Biochemist: The target is a bacterial inorganic pyrophosphatase: MVDFNEAFGPGDVDGGLINVVIEIGKGSTLKIEWDRENKVMKLDRVEPQVFTKPTSYGFIPQTLDEDGDELDVLVLTEEPLPTGLVMEGRVVGIMKFIDDGEVDDKVVVVPSDDRNTGDGITSLDDVNPQLIKQIEFHFNNYKALKKPGSTKVDHWGDAAEAIEVIHECIERWNTK

The starting nanobody, numbered sequentially along its chain, is: EVQLVESGGGLVQAGGSLRLSCVASGITFKYGQQAWYRQPPGNERDWVATISYRYLIYADSVKGRFTVSRDNAKNTLYLQMNSLEPEDTATYYCWDAINKIWGQGTLVTVSS

The two are predicted to dock like this:
Amino acid sequence: MVDFNEAFGPGDVDGGLINVVIEIGKGSTLKIEWDRENKVMKLDRVEPQVFTKPTSYGFIPQTLDEDGDELDVLVLTEEPLPTGLVMEGRVVGIMKFIDDGEVDDKVVVVPSDDRNTGDGITSLDDVNPQLIKQIEFHFNNYKALKKPGSTKVDHWGDAAEAIEVIHECIERWNTK
Amino acid sequence: EVQLVESGGGLVQAGGSLRLSCVASGITFKYGQQAWYRQPPGNERDWVATISYRYLIYADSVKGRFTVSRDNAKNTLYLQMNSLEPEDTATYYCWDAINKIWGQGTLVTVSS
Repeated sequence: MVDFNEAFGPGDVDGGLINVVIEIGKGSTLKIEWDRENKVMKLDRVEPQVFTKPTSYGFIPQTLDEDGDELDVLVLTEEPLPTGLVMEGRVVGIMKFIDDGEVDDKVVVVPSDDRNTGDGITSLDDVNPQLIKQIEFHFNNYKALKKPGSTKVDHWGDAAEAIEVIHECIERWNTK
Repeated sequence: EVQLVESGGGLVQAGGSLRLSCVASGITFKYGQQAWYRQPPGNERDWVATISYRYLIYADSVKGRFTVSRDNAKNTLYLQMNSLEPEDTATYYCWDAINKIWGQGTLVTVSS
């Protein structure tokens, strides 16, 4: 596999456009993670069948979040996106997420050119409210069979807040 | 070498206060998030408080009594513990999220 952090930068962040590397497709129970050391997509674990991913999931290359990993992204599409896909996303918001005491926020994007659904979405207010509830339910509960109450979606922020977090993580990447 | 070293633990009476410190060497706290955890005798390690670039977060059991802070110039994380109760008795551990390392812990005993 290519080293995504060498091949791709974060994108035109001030324009609200980012590059995303897909790790996990919508509907999957496969916890697939980018292994930076070995340059492969690696299966960490298989989640219980009840906790399929509500969106495709990935990361922004050349970012370093406060947990030592790249900054995470939720990609809103009707169709699952395959592992290893690189795409351009348009930032529409951020899910402020706490995982067992760690801040682990997730940027929310649509594909920059999505003539099916994404082109009609410019903010989280344009997203089907039921989908937002399902995402929030998933992230509040997907660890509950092992450790109830260990995760919390604290709130949802707008695209401007997401862009600030992206810049923070780019700066951290560049100063490491 | 990369190390986190906690200090400030000890025996204190219920209602008292204690300040824990965690000094980092070989890494810099400024760029990441750090947390305090505690392990009561015979129990699992529980999250207590987190300091991050974006916000401070506390477990419900310590809100209003404990304050986490950080001195970046001294590369030191602090936990100010007030209104201590016997159930706060535990070994307290410092955690750095970027480097995935724990300190060795400092014991806090709260007597009635």

Structural biologist: Every structure and outcome here is a computer prediction, with no lab measurement behind it.

Biochemist: Is the Y53K/R54W variant predicted to bind more strongly?

Structural biologist: No, far more weakly, with no reliable pose. In the starting CDR2, Y53 lies against target E168, and R54 forms salt bridges with target D65, E66, D105 and E168. Tryptophan cannot replace that charge, though either substitution could be responsible.

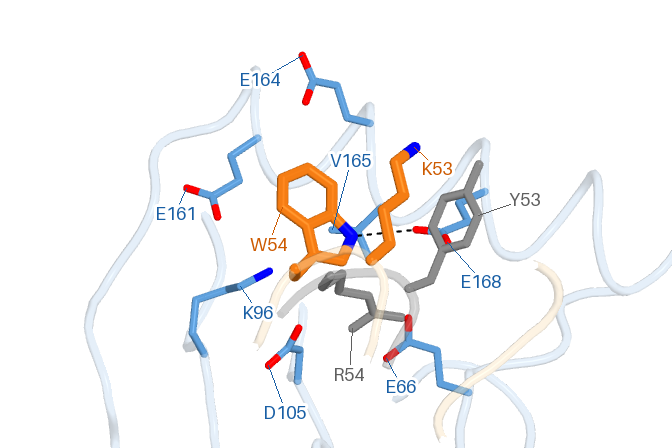
Y53K/R54W near target E66, D105 and E168, with old side chains gray, new ones orange and target residues blue. These views use one predicted model apiece and draw its polar contacts as dashes; only those that persist from model to model count as bonds in the text.

Biochemist: Before I order I98G, is it expected to hurt binding?

Structural biologist: No, it's essentially neutral, and we keep isoleucine. This CDR3 side chain rests on target E66 and G68. Glycine trades that packing for a backbone hydrogen bond to E66, which may compensate, while binder R54 loses its E66 salt bridge.

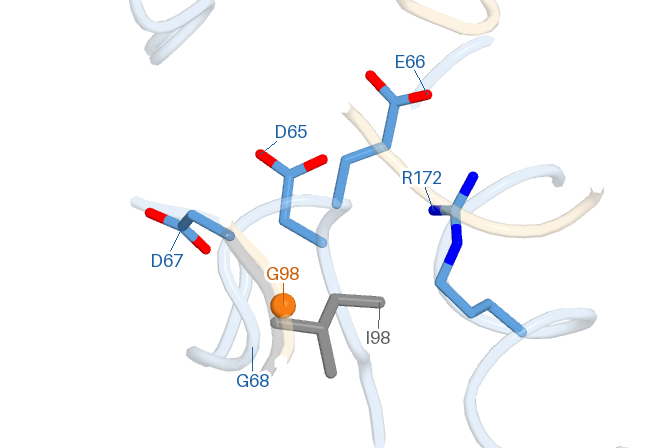
I98G beside target E66, D67 and G68.

Biochemist: How is predicted binding affected by R54A?

Structural biologist: Very negatively, leaving no trustworthy pose. Alanine offers neither charge nor reach, so the arginine's hold on the target's acidic cluster looks central.

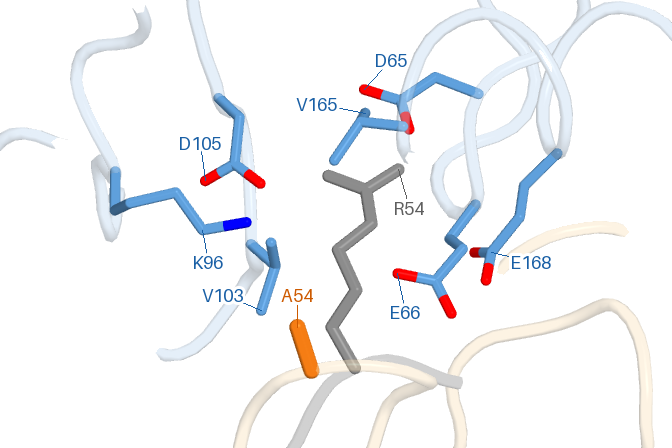
R54A with target D65, E66, D105 and E168.

Biochemist: Does Q33Y/Y55R bind more strongly in the model?

Structural biologist: No, more weakly. In CDR1, Y33 hydrogen-bonds to target E66 and E102 but loses glutamine's bond to the target V103 backbone, and binder W95 loses its bond to E102. In CDR2, R55 turns a hydrogen bond with target D105 into a salt bridge. This pair alone can't assign blame.

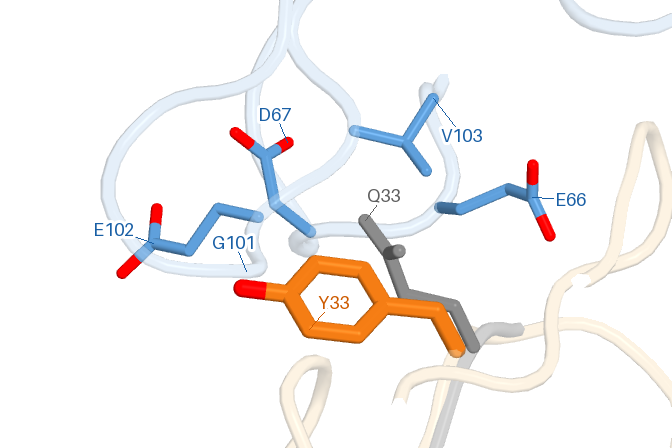
Q33Y near target E66, E102 and V103.

Biochemist: Is S52A predicted to hurt?

Structural biologist: Yes, binding suffers. This CDR2 serine sits against target V103, which alanine only grazes. Binder R54 also loses its salt bridges to target D65 and E66, so serine may help position the loop.

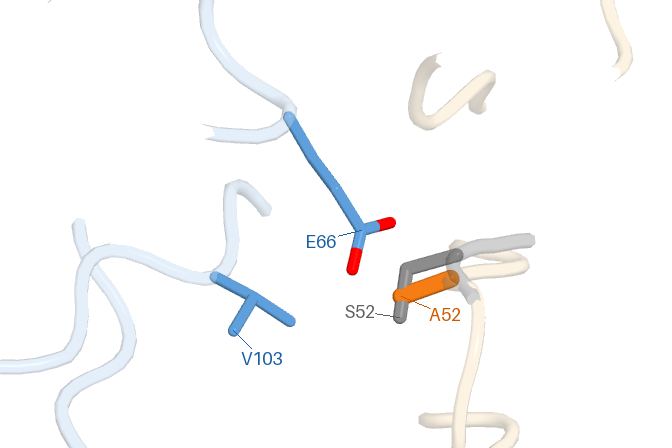
S52A beside target E66 and V103.

Biochemist: What does K100I do to computed binding?

Structural biologist: It weakens it. The CDR3 lysine hydrogen-bonds to the target D67 backbone. Isoleucine has no side-chain donor and finds no lasting contact, and the bond from binder W95 to target E102 disappears too.

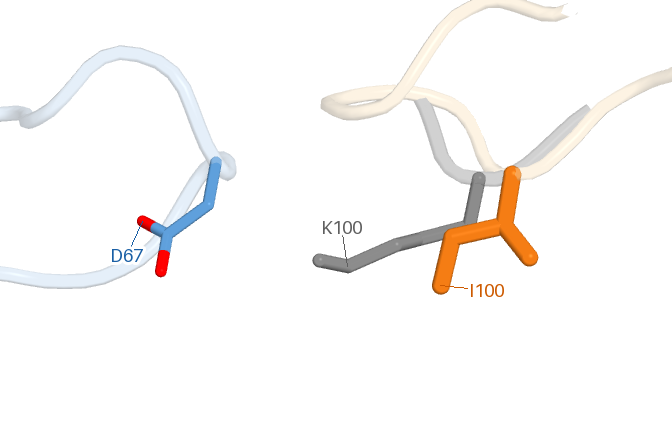
K100I near target D67.

Biochemist: Is R54K/I57L predicted to bind more tightly?

Structural biologist: No, more weakly. Lysine pairs with target E164 and E168 but gives up D65, E66 and D105, while CDR2 L57 still touches target I98. I suspect arginine's broad, forked tip is missed, although the leucine could contribute.

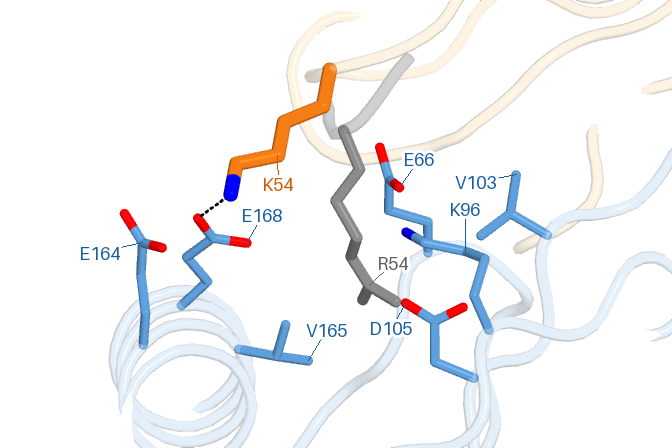
R54K among target E66, D105, E164 and E168.

Biochemist: Should I expect R54S/Y55P to hurt binding?

Structural biologist: Yes, badly, and the model can't place the nanobody with confidence. Serine removes R54's charge, while proline removes Y55's bond to target D105 and may distort CDR2. Their shares can't be separated.

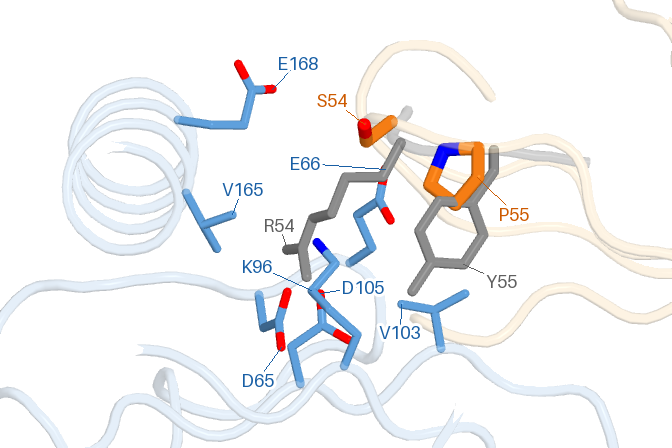
R54S/Y55P with target D65, K96, V103 and D105.

Biochemist: How does T50I affect modelled binding?

Structural biologist: Negatively. The threonine in CDR2 hydrogen-bonds to the target G101 backbone, whereas isoleucine merely leans on it. Binder D46 also comes near the like-charged target D100. A new salt bridge from binder K100 to target E102 apparently doesn't cover those costs.

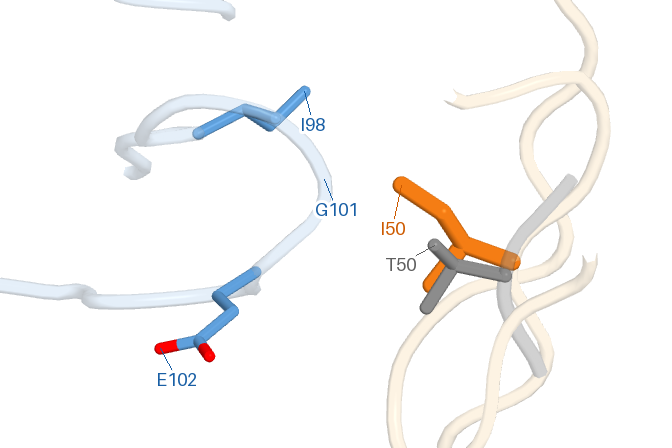
T50I beside target G101 and E102.

Biochemist: Is Y55R alone predicted to bind more strongly?

Structural biologist: Yes, and it replaces the starting design as the current lead. Arginine keeps tyrosine's packing against target K96 and V103 and makes a salt bridge with D105, which seems to outweigh K96's nearby positive charge. That points to Q33Y as the liability in the earlier pair.

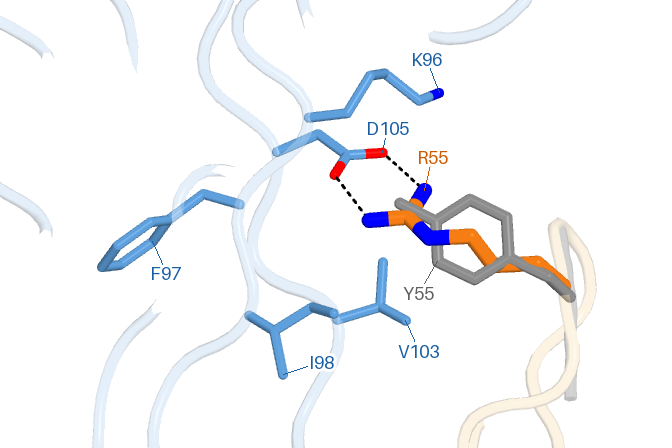
Y55R with target K96, V103 and D105.

Biochemist: Before I add S52G to the current lead, is it predicted to hurt?

Structural biologist: Yes, binding suffers. Glycine loses the contact with target V103, and binder R54 lets go of target D65, E66 and D105. As with alanine, removing the serine hydroxyl seems to unsettle the nearby arginine.

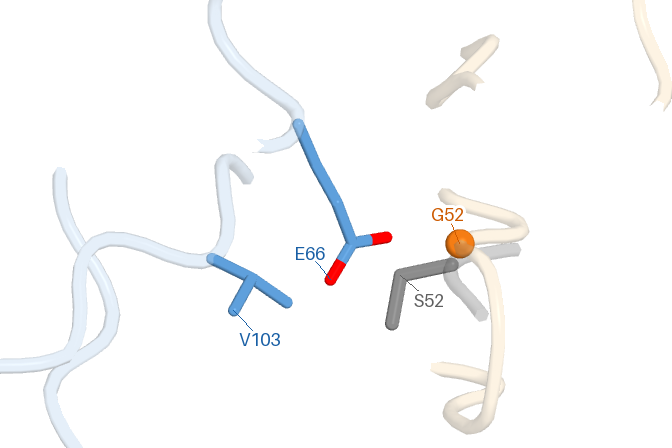
S52G near target E66 and V103.

Biochemist: How is predicted binding affected by I57V?

Structural biologist: It isn't, really, so isoleucine stays. The shorter valine loses touch with target G101 but still meets target I98, which is probably the more useful contact.

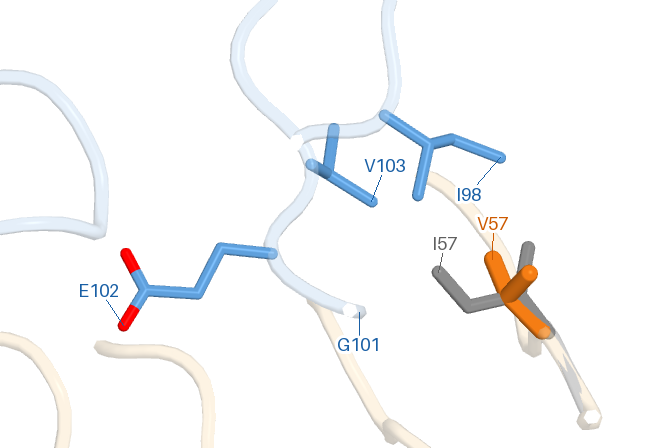
I57V beside target I98 and G101.

Biochemist: Does the I98F variant look like a stronger binder?

Structural biologist: Yes, it's predicted to be, and it becomes the current lead. The ring keeps isoleucine's contacts with target E66 and G68 and exchanges D67 for L64. Reaching that hydrophobic side chain plausibly explains the gain, even though binder R54 loses its E66 salt bridge.

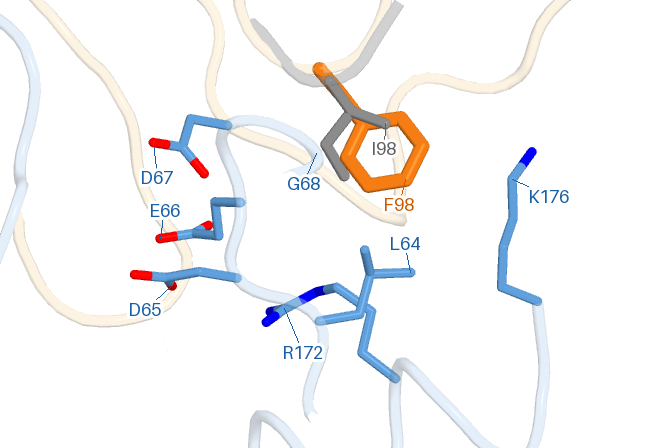
I98F with target L64, E66 and G68.

Biochemist: Is R55H/A97K expected to damage binding?

Structural biologist: Yes, severely, and no dependable pose emerges. Histidine is shorter and mostly uncharged, a poor replacement for R55 against target D105. Lysine may be too bulky where A97, in CDR3, fits against target E102. Either could be at fault.

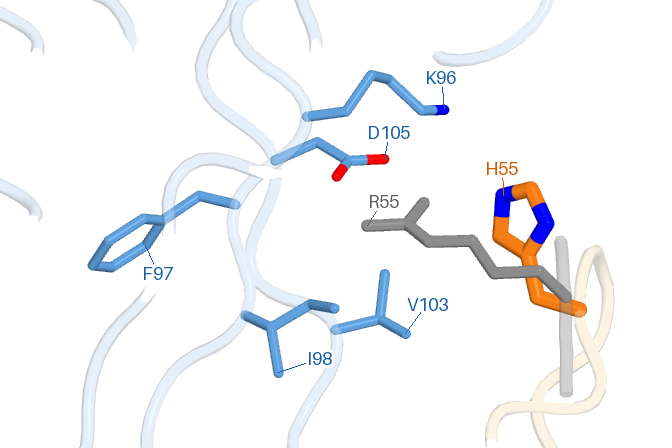
R55H near target K96, V103 and D105.

Biochemist: How does predicted binding respond to G32H/Q33H?

Structural biologist: It falls sharply. In CDR1, H32 only brushes target E66 and R172, while H33 loses glutamine's packing and hydrogen bond with target V103. Binder F98 also slips off E66. The lost V103 bond echoes Q33Y, but replacing the flexible glycine may matter too.

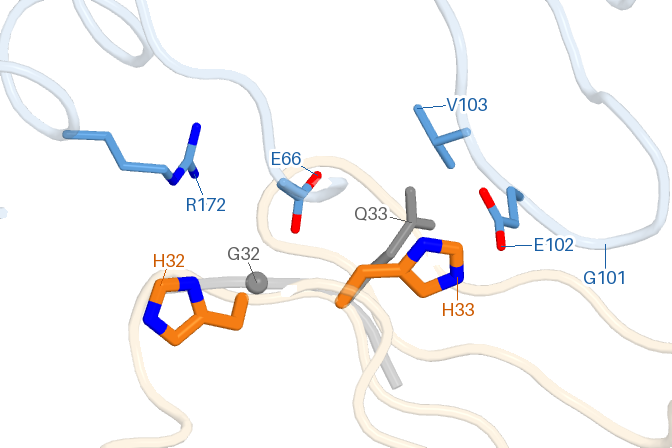
G32H/Q33H with target E66, E102, V103 and R172.

Biochemist: Is Y31I/Y53R predicted to bind more strongly?

Structural biologist: Yes, and it becomes the current lead. In CDR1, I31 keeps the backbone hydrogen bond to target R172 but drops tyrosine's bond to target T175. R53 preserves the contacts with target E66 and E168 and adds a salt bridge to E171, despite R172's like charge. Binder Q33 and S52 gain hydrogen bonds to E66, and binder R55 gains one to the target F97 backbone. The salt bridge is an appealing explanation, but neither substitution appears alone.

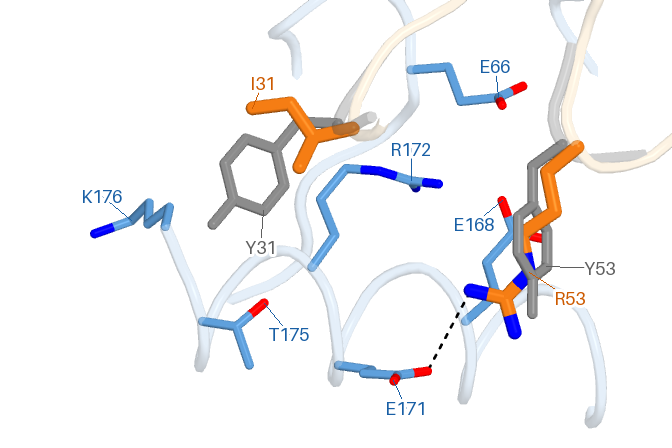
Y31I/Y53R near target E66, E168, E171 and R172.

Biochemist: Which design comes out best overall?

Structural biologist: The one carrying Y31I/Y53R/Y55R/I98F, with a confidently modelled interface and far better predicted binding than the start: EVQLVESGGGLVQAGGSLRLSCVASGITFKIGQQAWYRQPPGNERDWVATISRRRLIYADSVKGRFTVSRDNAKNTLYLQMNSLEPEDTATYYCWDAFNKIWGQGTLVTVSS

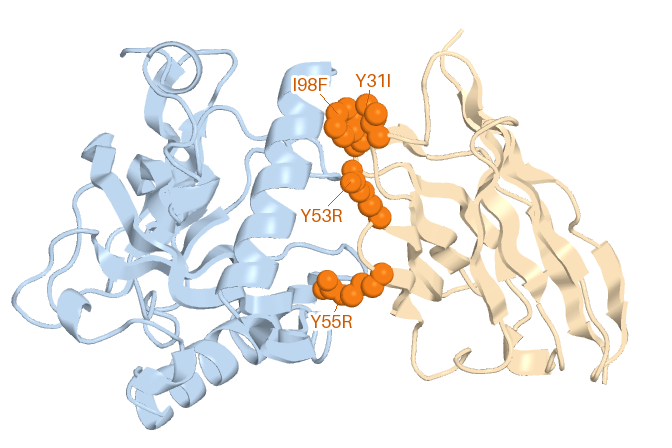
The final complex, with the target pale blue, the binder pale orange and side chains that differ from the start as orange spheres.

Biochemist: So what does this target want from a binder?

Structural biologist: The predictions favor long, positive side chains in CDR2, facing an acidic surface. Binder R54 reaches target D65, D105 and E168, R55 also pairs with D105, and R53 adds E171, though its separate benefit is unknown.

Around them, the predictions favor serine at binder position 52 and hydrogen bonds to the target backbone, from Q33 to V103, T50 to G101 and K100 to D67. Binder Y37, W47 and W95 meet the target's D100 to E102 loop, but are never varied. An aromatic ring at binder position 98 suits target L64, and either isoleucine or valine serves at 57.

Avoid replacing binder R54, since every variant that does so is predicted to bind worse, even one with lysine. Also avoid trimming S52 or putting isoleucine in place of T50 or K100, and be wary of rings at position 33. Added bulk at 32 or 97, and histidine or proline at 55, are suspect too, though each appears only alongside another substitution.